Substitutions in a nanobody designed against a BrnT family toxin

The starting design was a 120-residue nanobody modelled against a BrnT family toxin from Pseudomonadota, where it lay across a helix, several strands and their neighbouring loops. All structures and binding outcomes here were computed, not measured.

Target: MSFEEAKSVFLDERAKLIDDPDHSDDEERFVLLGLSRTLRLLVVCHCYRSEGNIIRIISARKASSHEAKSYP

Starting binder: QLQLVESGGGLVQAGGSLRLSCTASGRIIFAGWFRQGPGKEREFVAHIVFDGGSTYYADSVKGRFTISRDNAKNTLYLQMNSLKSEDTAVYYCAAPYIGPDTEHYLDVSWGKGTRVTVSS

Here is the predicted structure of the unmutated complex.
Amino acid sequence: MSFEEAKSVFLDERAKLIDDPDHSDDEERFVLLGLSRTLRLLVVCHCYRSEGNIIRIISARKASSHEAKSYP
Amino acid sequence: QLQLVESGGGLVQAGGSLRLSCTASGRIIFAGWFRQGPGKEREFVAHIVFDGGSTYYADSVKGRFTISRDNAKNTLYLQMNSLKSEDTAVYYCAAPYIGPDTEHYLDVSWGKGTRVTVSS
Repeated sequence: MSFEEAKSVFLDERAKLIDDPDHSDDEERFVLLGLSRTLRLLVVCHCYRSEGNIIRIISARKASSHEAKSYP
Repeated sequence: QLQLVESGGGLVQAGGSLRLSCTASGRIIFAGWFRQGPGKEREFVAHIVFDGGSTYYADSVKGRFTISRDNAKNTLYLQMNSLKSEDTAVYYCAAPYIGPDTEHYLDVSWGKGTRVTVSS
């Protein structure tokens, strides 16, 4: 999974903001479920760094079938 | 490159309401509100995805604040109800964009902030 593909999820106008399934207590970590530029549904975990000036992608993976059901 | 301008801050008594606006110089798809209270670190308030309308809130504001948007105007809103003195802060809007150096991160544009003061 390339980071260029993962970043393209931030351009999906229908992406869904979801709770972090693996880390619910980290208020700095956020999860976005959405379609990549290559039309794959991804779960992208990200956070703000450098005093908020950047978003760092922590991980990206294909959505599970259960997660895919919540995508509009 | 993306310019964000907040407005709507002011002085309000506890229990009152305010609506903040943030207008972007270009199309925004994913955006949010953050705030920084006196002597505190900046903290997350709310995120929104513009077209689909998906939202996510900090626990401290759930049920009291509503993030929304007007896609045609490239404008982000924060409706703040049942305000408490703890909500006193400078409120900032923020939106990521894809810049030229984008290995593992996206650049984030921030507005200059709008001050909200809640008096008790």

Numbering runs sequentially along each chain and follows no antibody scheme. Binder H104, L106 and V108 paired their backbones with target I57, I55 and N53, much like an added strand. Binder F30, H47 and V49 covered a largely hydrophobic patch including target F10, L17, F30 and Y48. Nearby, binder R27 formed a salt bridge with target E13.

With R27Y/V49I/P96L introduced, written from here on as R27→Y/V49→I/P96→L, binding was predicted to weaken greatly. The variant could not be placed reliably on the target. Tyrosine could not preserve the salt bridge, and larger side chains may have crowded target E13, A15 and L17 beside binder V49, or target I55 beside binder P96. The start remained the working design.

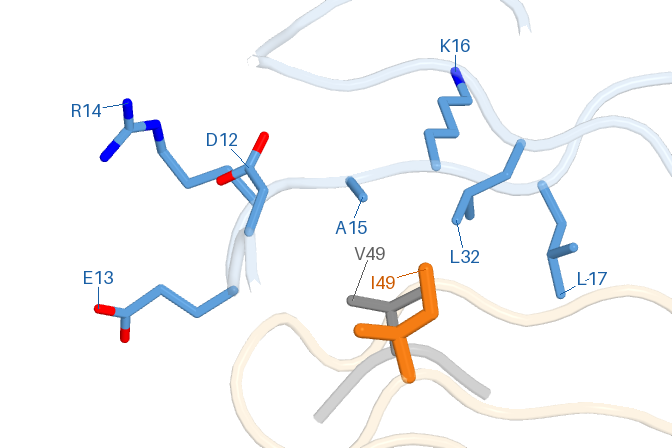
Binder V49→I near target E13, A15 and L17, with the old side chain gray, the new one orange and target residues blue. Only one of the repeated predictions is pictured each time, with dashes for its possible hydrogen bonds; the description keeps to bonds found in a majority of the models.

Under S54→R/T102→S/V108→S, predicted affinity fell far below that of the working design, and the binding geometry was uncertain. Binder S54 had hydrogen-bonded to the backbone of target L17, and the backbone of binder T102 to target K7. Binder V108 had rested against target Y48, I54 and I55, a surface that small, polar serine would probably cover poorly.

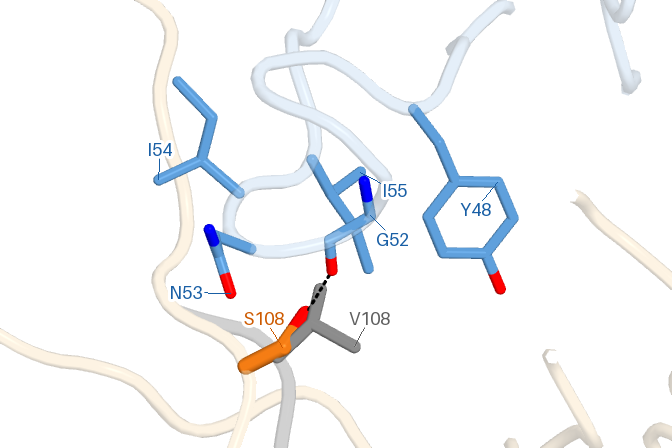
Binder V108→S beside target Y48, N53, I54 and I55.

Variant D51→N behaved as a poorer binder in the modelling. Binder D51 had sat against target E13, so removing its negative charge might have eased repulsion. No dependable arrangement emerged, however, and the contacts did not explain the loss.

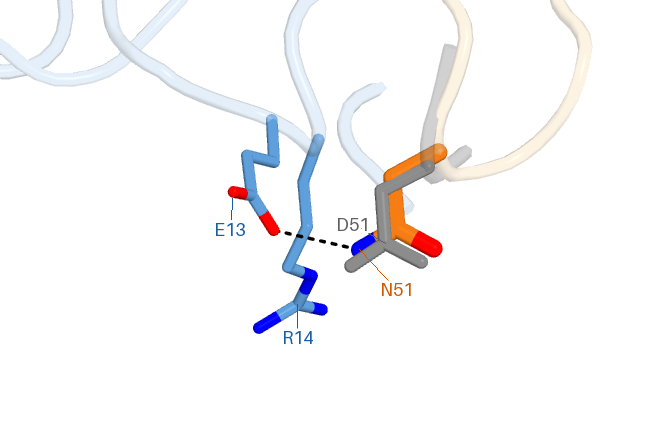
Binder D51→N near target E13 and R14.

The Y56→R variant lost predicted affinity. Binder Y56 had lain against target L17, D19 and F30 and hydrogen-bonded to D19. Arginine could in principle pair with that aspartate, but its placement was unresolved, and its charge may have suited the hydrophobic neighbours badly.

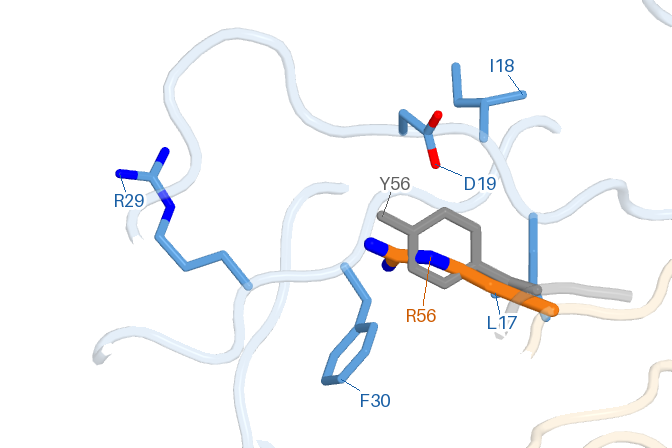
Binder Y56→R with target L17, D19 and F30.

For E103→K, the prediction was enhanced binding. Binder E103 had only grazed target F3 and K7, whereas K103 hydrogen-bonded to K7 through its backbone. Since the new side chain did not make that bond, it may have helped by shifting the loop. This became the working design.

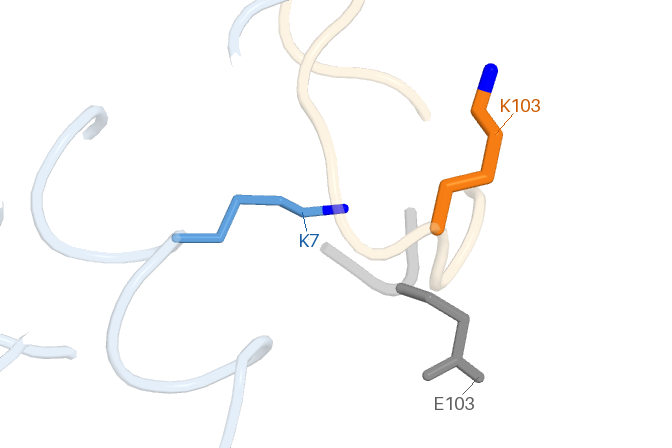
Binder E103→K next to target K7.

With F30→Y/P100→S/Y105→R in place, the binder was expected to bind far better. Binder Y30 kept the ring's contacts with target F10 and L17, reached L32 and hydrogen-bonded to H46. Binder position 100 made no steady contact before or after, and R105 only brushed target K7 and I54, where Y105 had packed against I54. The new hydroxyl at position 30 offered the likeliest explanation, though it was not tested alone. All three substitutions were carried forward.

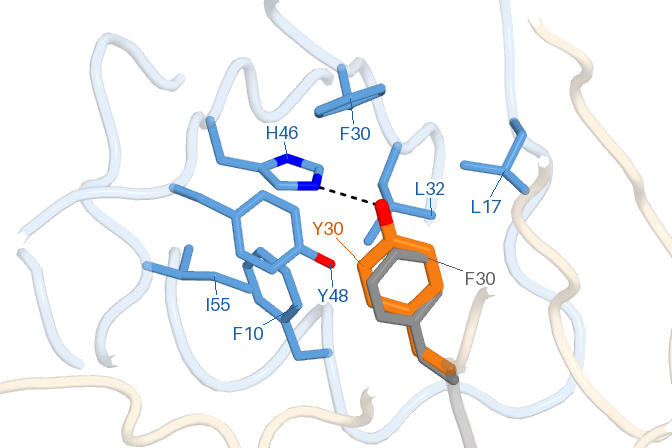
Binder F30→Y among target F10, L17, L32 and H46.

When Y30→L/H47→R/I98→T was introduced, modelled binding weakened sharply. Binder L30 still touched target F10 and L17 but lost L32 and H46. Binder R47 hydrogen-bonded to target H46 while giving up Y48, and binder T98 stayed against target L11. Binder H104 regained a backbone bond to target I57, which apparently could not offset the loss of the central rings.

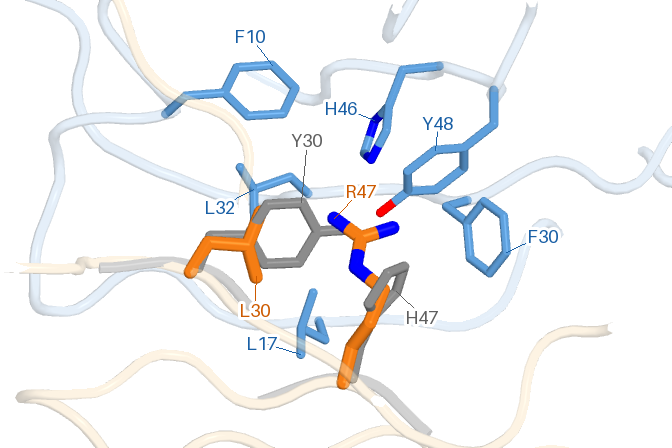
Binder H47→R and Y30→L with target F10, L17, H46 and Y48.

Relative to the working design, T55→V/Y56→A/R105→W/L106→W raised predicted affinity. Binder W105 packed against target I54 and bonded through its backbone to K7. Binder W106 kept the backbone pairing with target I55, adding contact with L11 and a hydrogen bond to the K7 backbone. Binder A56 retained target L17 but lost D19, and binder position 55 remained peripheral. At target E13, binder F50 took over from D51 and G52. No single substitution could be credited, and all four entered the working design.

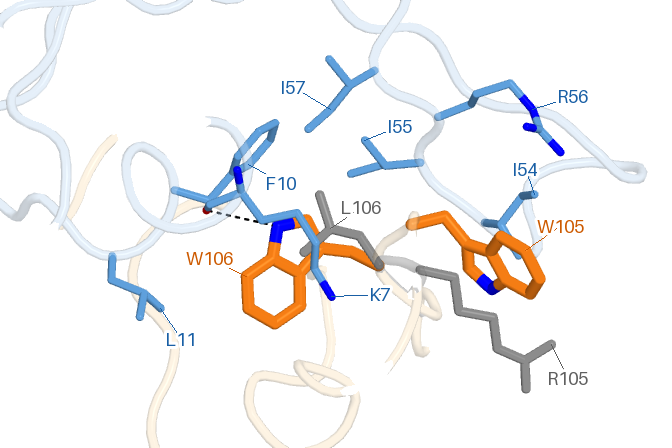
Binder L106→W and R105→W beside target K7, F10, L11, I54 and I55.

Variant Y30→L was modelled as a severely compromised binder, with no trustworthy position on the target. This substitution isolated binder Y30. Leucine is hydrophobic but lacks the ring and hydroxyl, so reaching target L32 and H46 probably mattered.

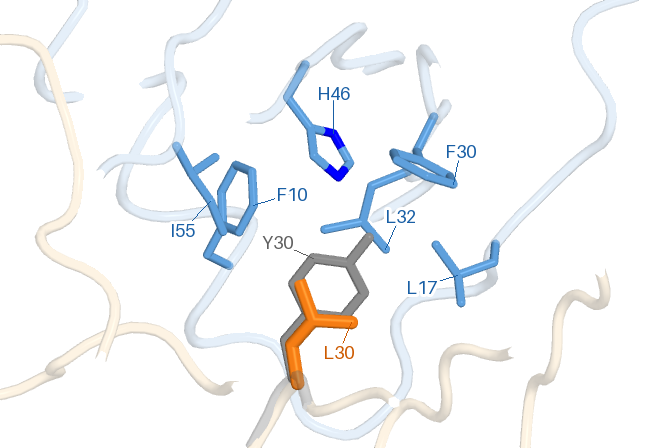
Binder Y30→L among target F10, L17, L32 and H46.

The I29→A/H47→R/W106→L/V108→T variant lost much of its computed affinity. Binder A29 kept its neighbours, R47 added a hydrogen bond to target H46, and L106 exchanged target L11 for packing against I55 and I57. Binder T108 bonded to the backbone of target G52 and N53 but stopped covering Y48, I54 and I55, while binder E41 approached the like-charged target E51. The new hydrogen bonds seemed a poor trade for hydrophobic burial.

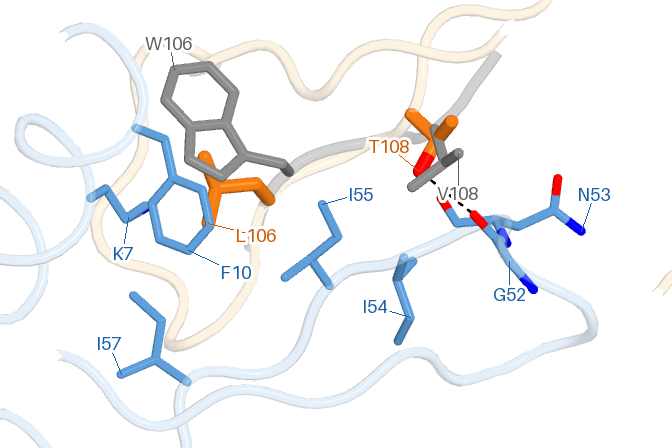
Binder W106→L and V108→T along target K7, F10, N53 and I55.

For Y30→H/F50→I/V55→T/D107→Q, the prediction was greatly reduced binding, and the new contacts could not be assigned. Binder V55 and D107 had scarcely met the target, so suspicion fell on replacing binder F50, beside target E13, and especially Y30, whose hydrophobic surroundings may not suit a shorter, more polar histidine.

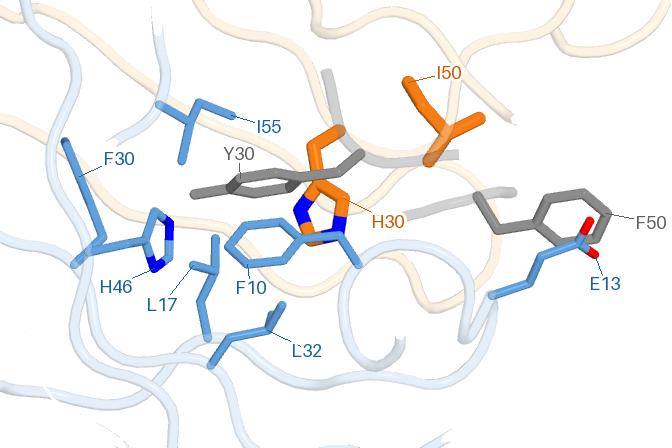
Binder Y30→H and F50→I with target F10, E13, L32 and H46.

With Y30→F/G53→H/S100→T/H104→A in place, binding was expected to be far worse, and no convincing complex formed. Phenylalanine removed the hydroxyl that bonded to target H46, and alanine removed the ring against target F3. Binder S100 had bonded to target K7 through its backbone and binder G53 had no stable contact, but changing either could have altered loop shape.

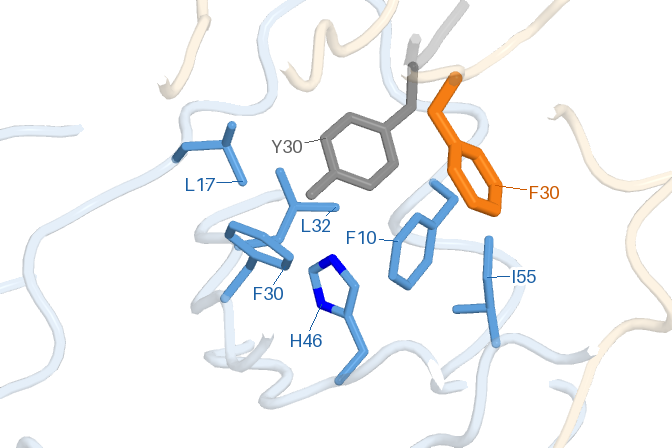
Binder Y30→F near target F10, L17, L32 and H46.

Introducing I29→L/Y30→H/H47→F/S54→K weakened predicted binding drastically and left the pose in doubt. Binder I29 had touched target L11 and E13, while binder Y30, H47 and S54 had hydrogen-bonded to target H46, Y48 and L17, respectively. Disturbing those bonds together was a plausible cause.

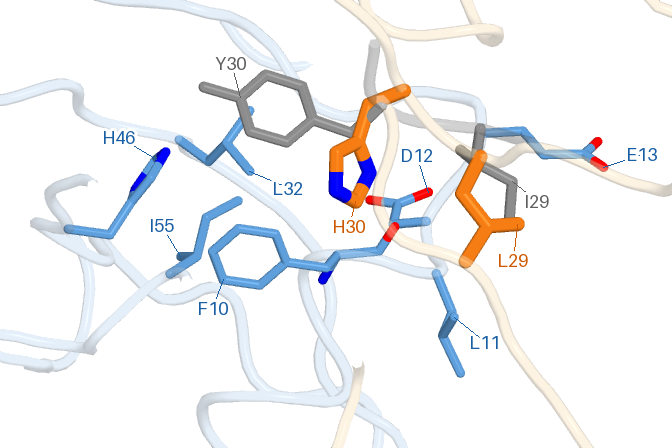
Binder Y30→H and I29→L, laid onto the earlier design's pose, near target F10, L11, E13 and H46.

With S54→R alone, computed affinity was far lower than in the working design. Arginine still lay against target K16 but lost the hydrogen bond to the L17 backbone. Binder Y30 also traded target L32 for I55, and binder V49 left target E13, suggesting that the extra bulk disturbed neighbouring packing.

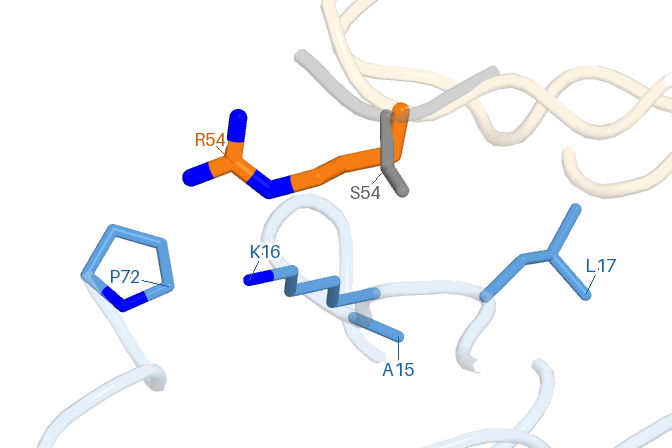
Binder S54→R beside target A15, K16 and L17.

Variant F50→W behaved as a weaker binder in the prediction. Phenylalanine had rested on target E13, whereas tryptophan hardly met it, and binder D51 returned to that like-charged residue. The larger ring probably fitted this edge less well.

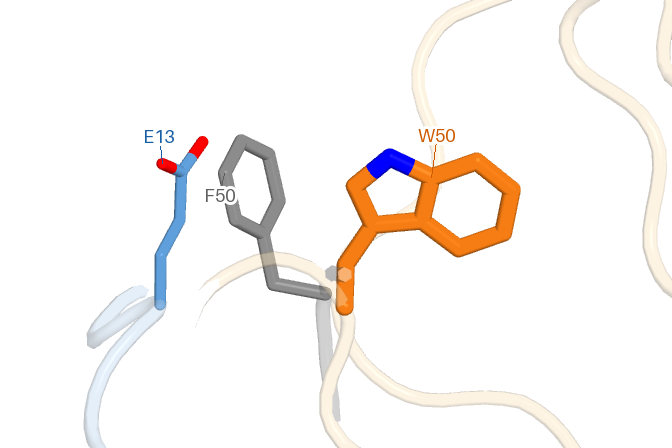
Binder F50→W next to target E13.

The W106→L variant roughly kept its predicted affinity. Leucine preserved the backbone pairing with target I55 and the packing against K7 and F10, covering I55 and I57 in place of L11. Hydrogen bonds from binder positions 105 and 106 to target K7 disappeared at little apparent cost, suggesting that W106 alone did not account for the earlier gain. The working design retained tryptophan.

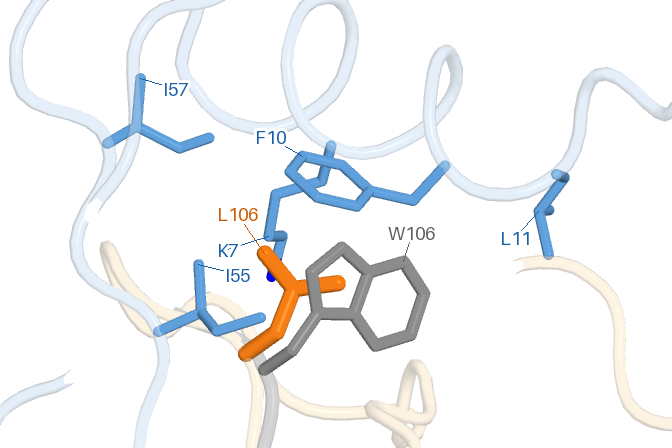
Binder W106→L among target K7, F10, L11, I55 and I57.

For S54→W, the prediction was much weaker binding. Tryptophan touched target K16 and reached P72 but, like arginine, lost the bond to the L17 backbone. A small hydroxyl apparently served better here than added surface.

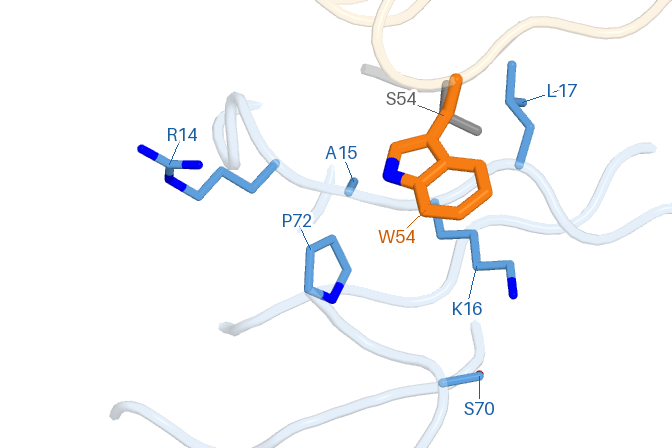
Binder S54→W near target K16, L17 and P72.

With Y30→F/F50→W/S54→R in place, the binder was expected to bind far worse and could not be positioned with confidence. The substitutions at binder positions 50 and 54 had each been unfavorable alone, so the separate cost of removing the Y30 hydroxyl remained unknown.

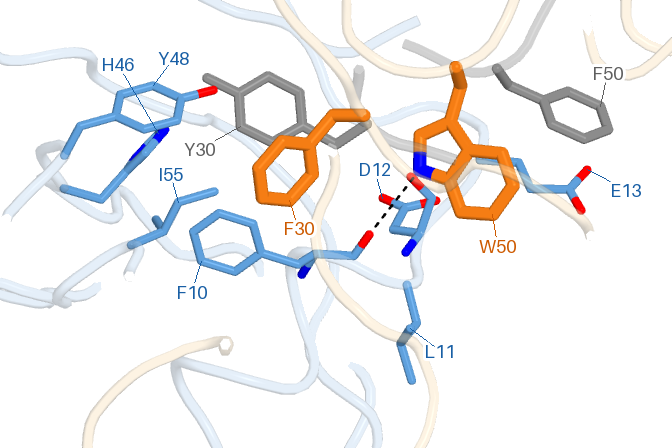
Binder Y30→F and F50→W with target F10, E13 and H46.

The best design overall carried F30→Y/T55→V/Y56→A/P100→S/E103→K/Y105→W/L106→W. It was predicted to bind far better than the start, through a confidently modelled interface.

Final binder: QLQLVESGGGLVQAGGSLRLSCTASGRIIYAGWFRQGPGKEREFVAHIVFDGGSVAYADSVKGRFTISRDNAKNTLYLQMNSLKSEDTAVYYCAAPYIGSDTKHWWDVSWGKGTRVTVSS

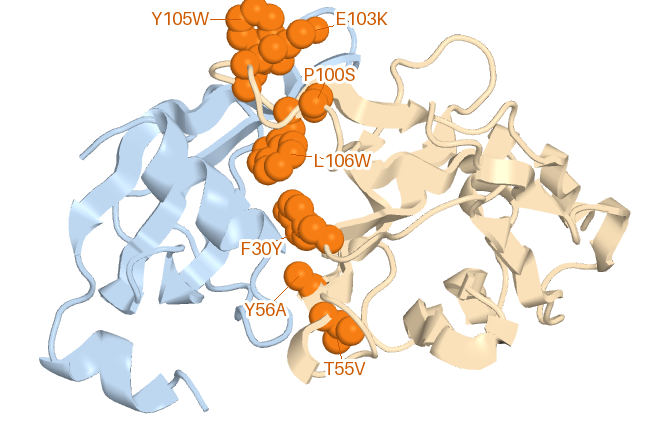
The final complex, with the target pale blue, the binder pale orange and side chains that differ from the start as orange spheres.

Against this target, the predictions favor hydrophobic coverage combined with well-placed hydrogen bonds. The clearest preferences are tyrosine at binder position 30, spanning target F10, L17 and L32 to reach H46, and serine at binder position 54, bonding to the backbone of target L17. Phenylalanine is preferred to tryptophan at binder position 50, and lysine to glutamate at 103. Along target N53 to I55, the favored designs keep their backbone pairing, with either leucine or tryptophan at binder position 106. Binder H47, W105 and V108 also appear suitable, though they were only changed in combinations. The predictions argue against replacing binder Y30, putting bulk at 54, placing arginine at 56, or exchanging the hydrophobic packing at 108 for polar contacts.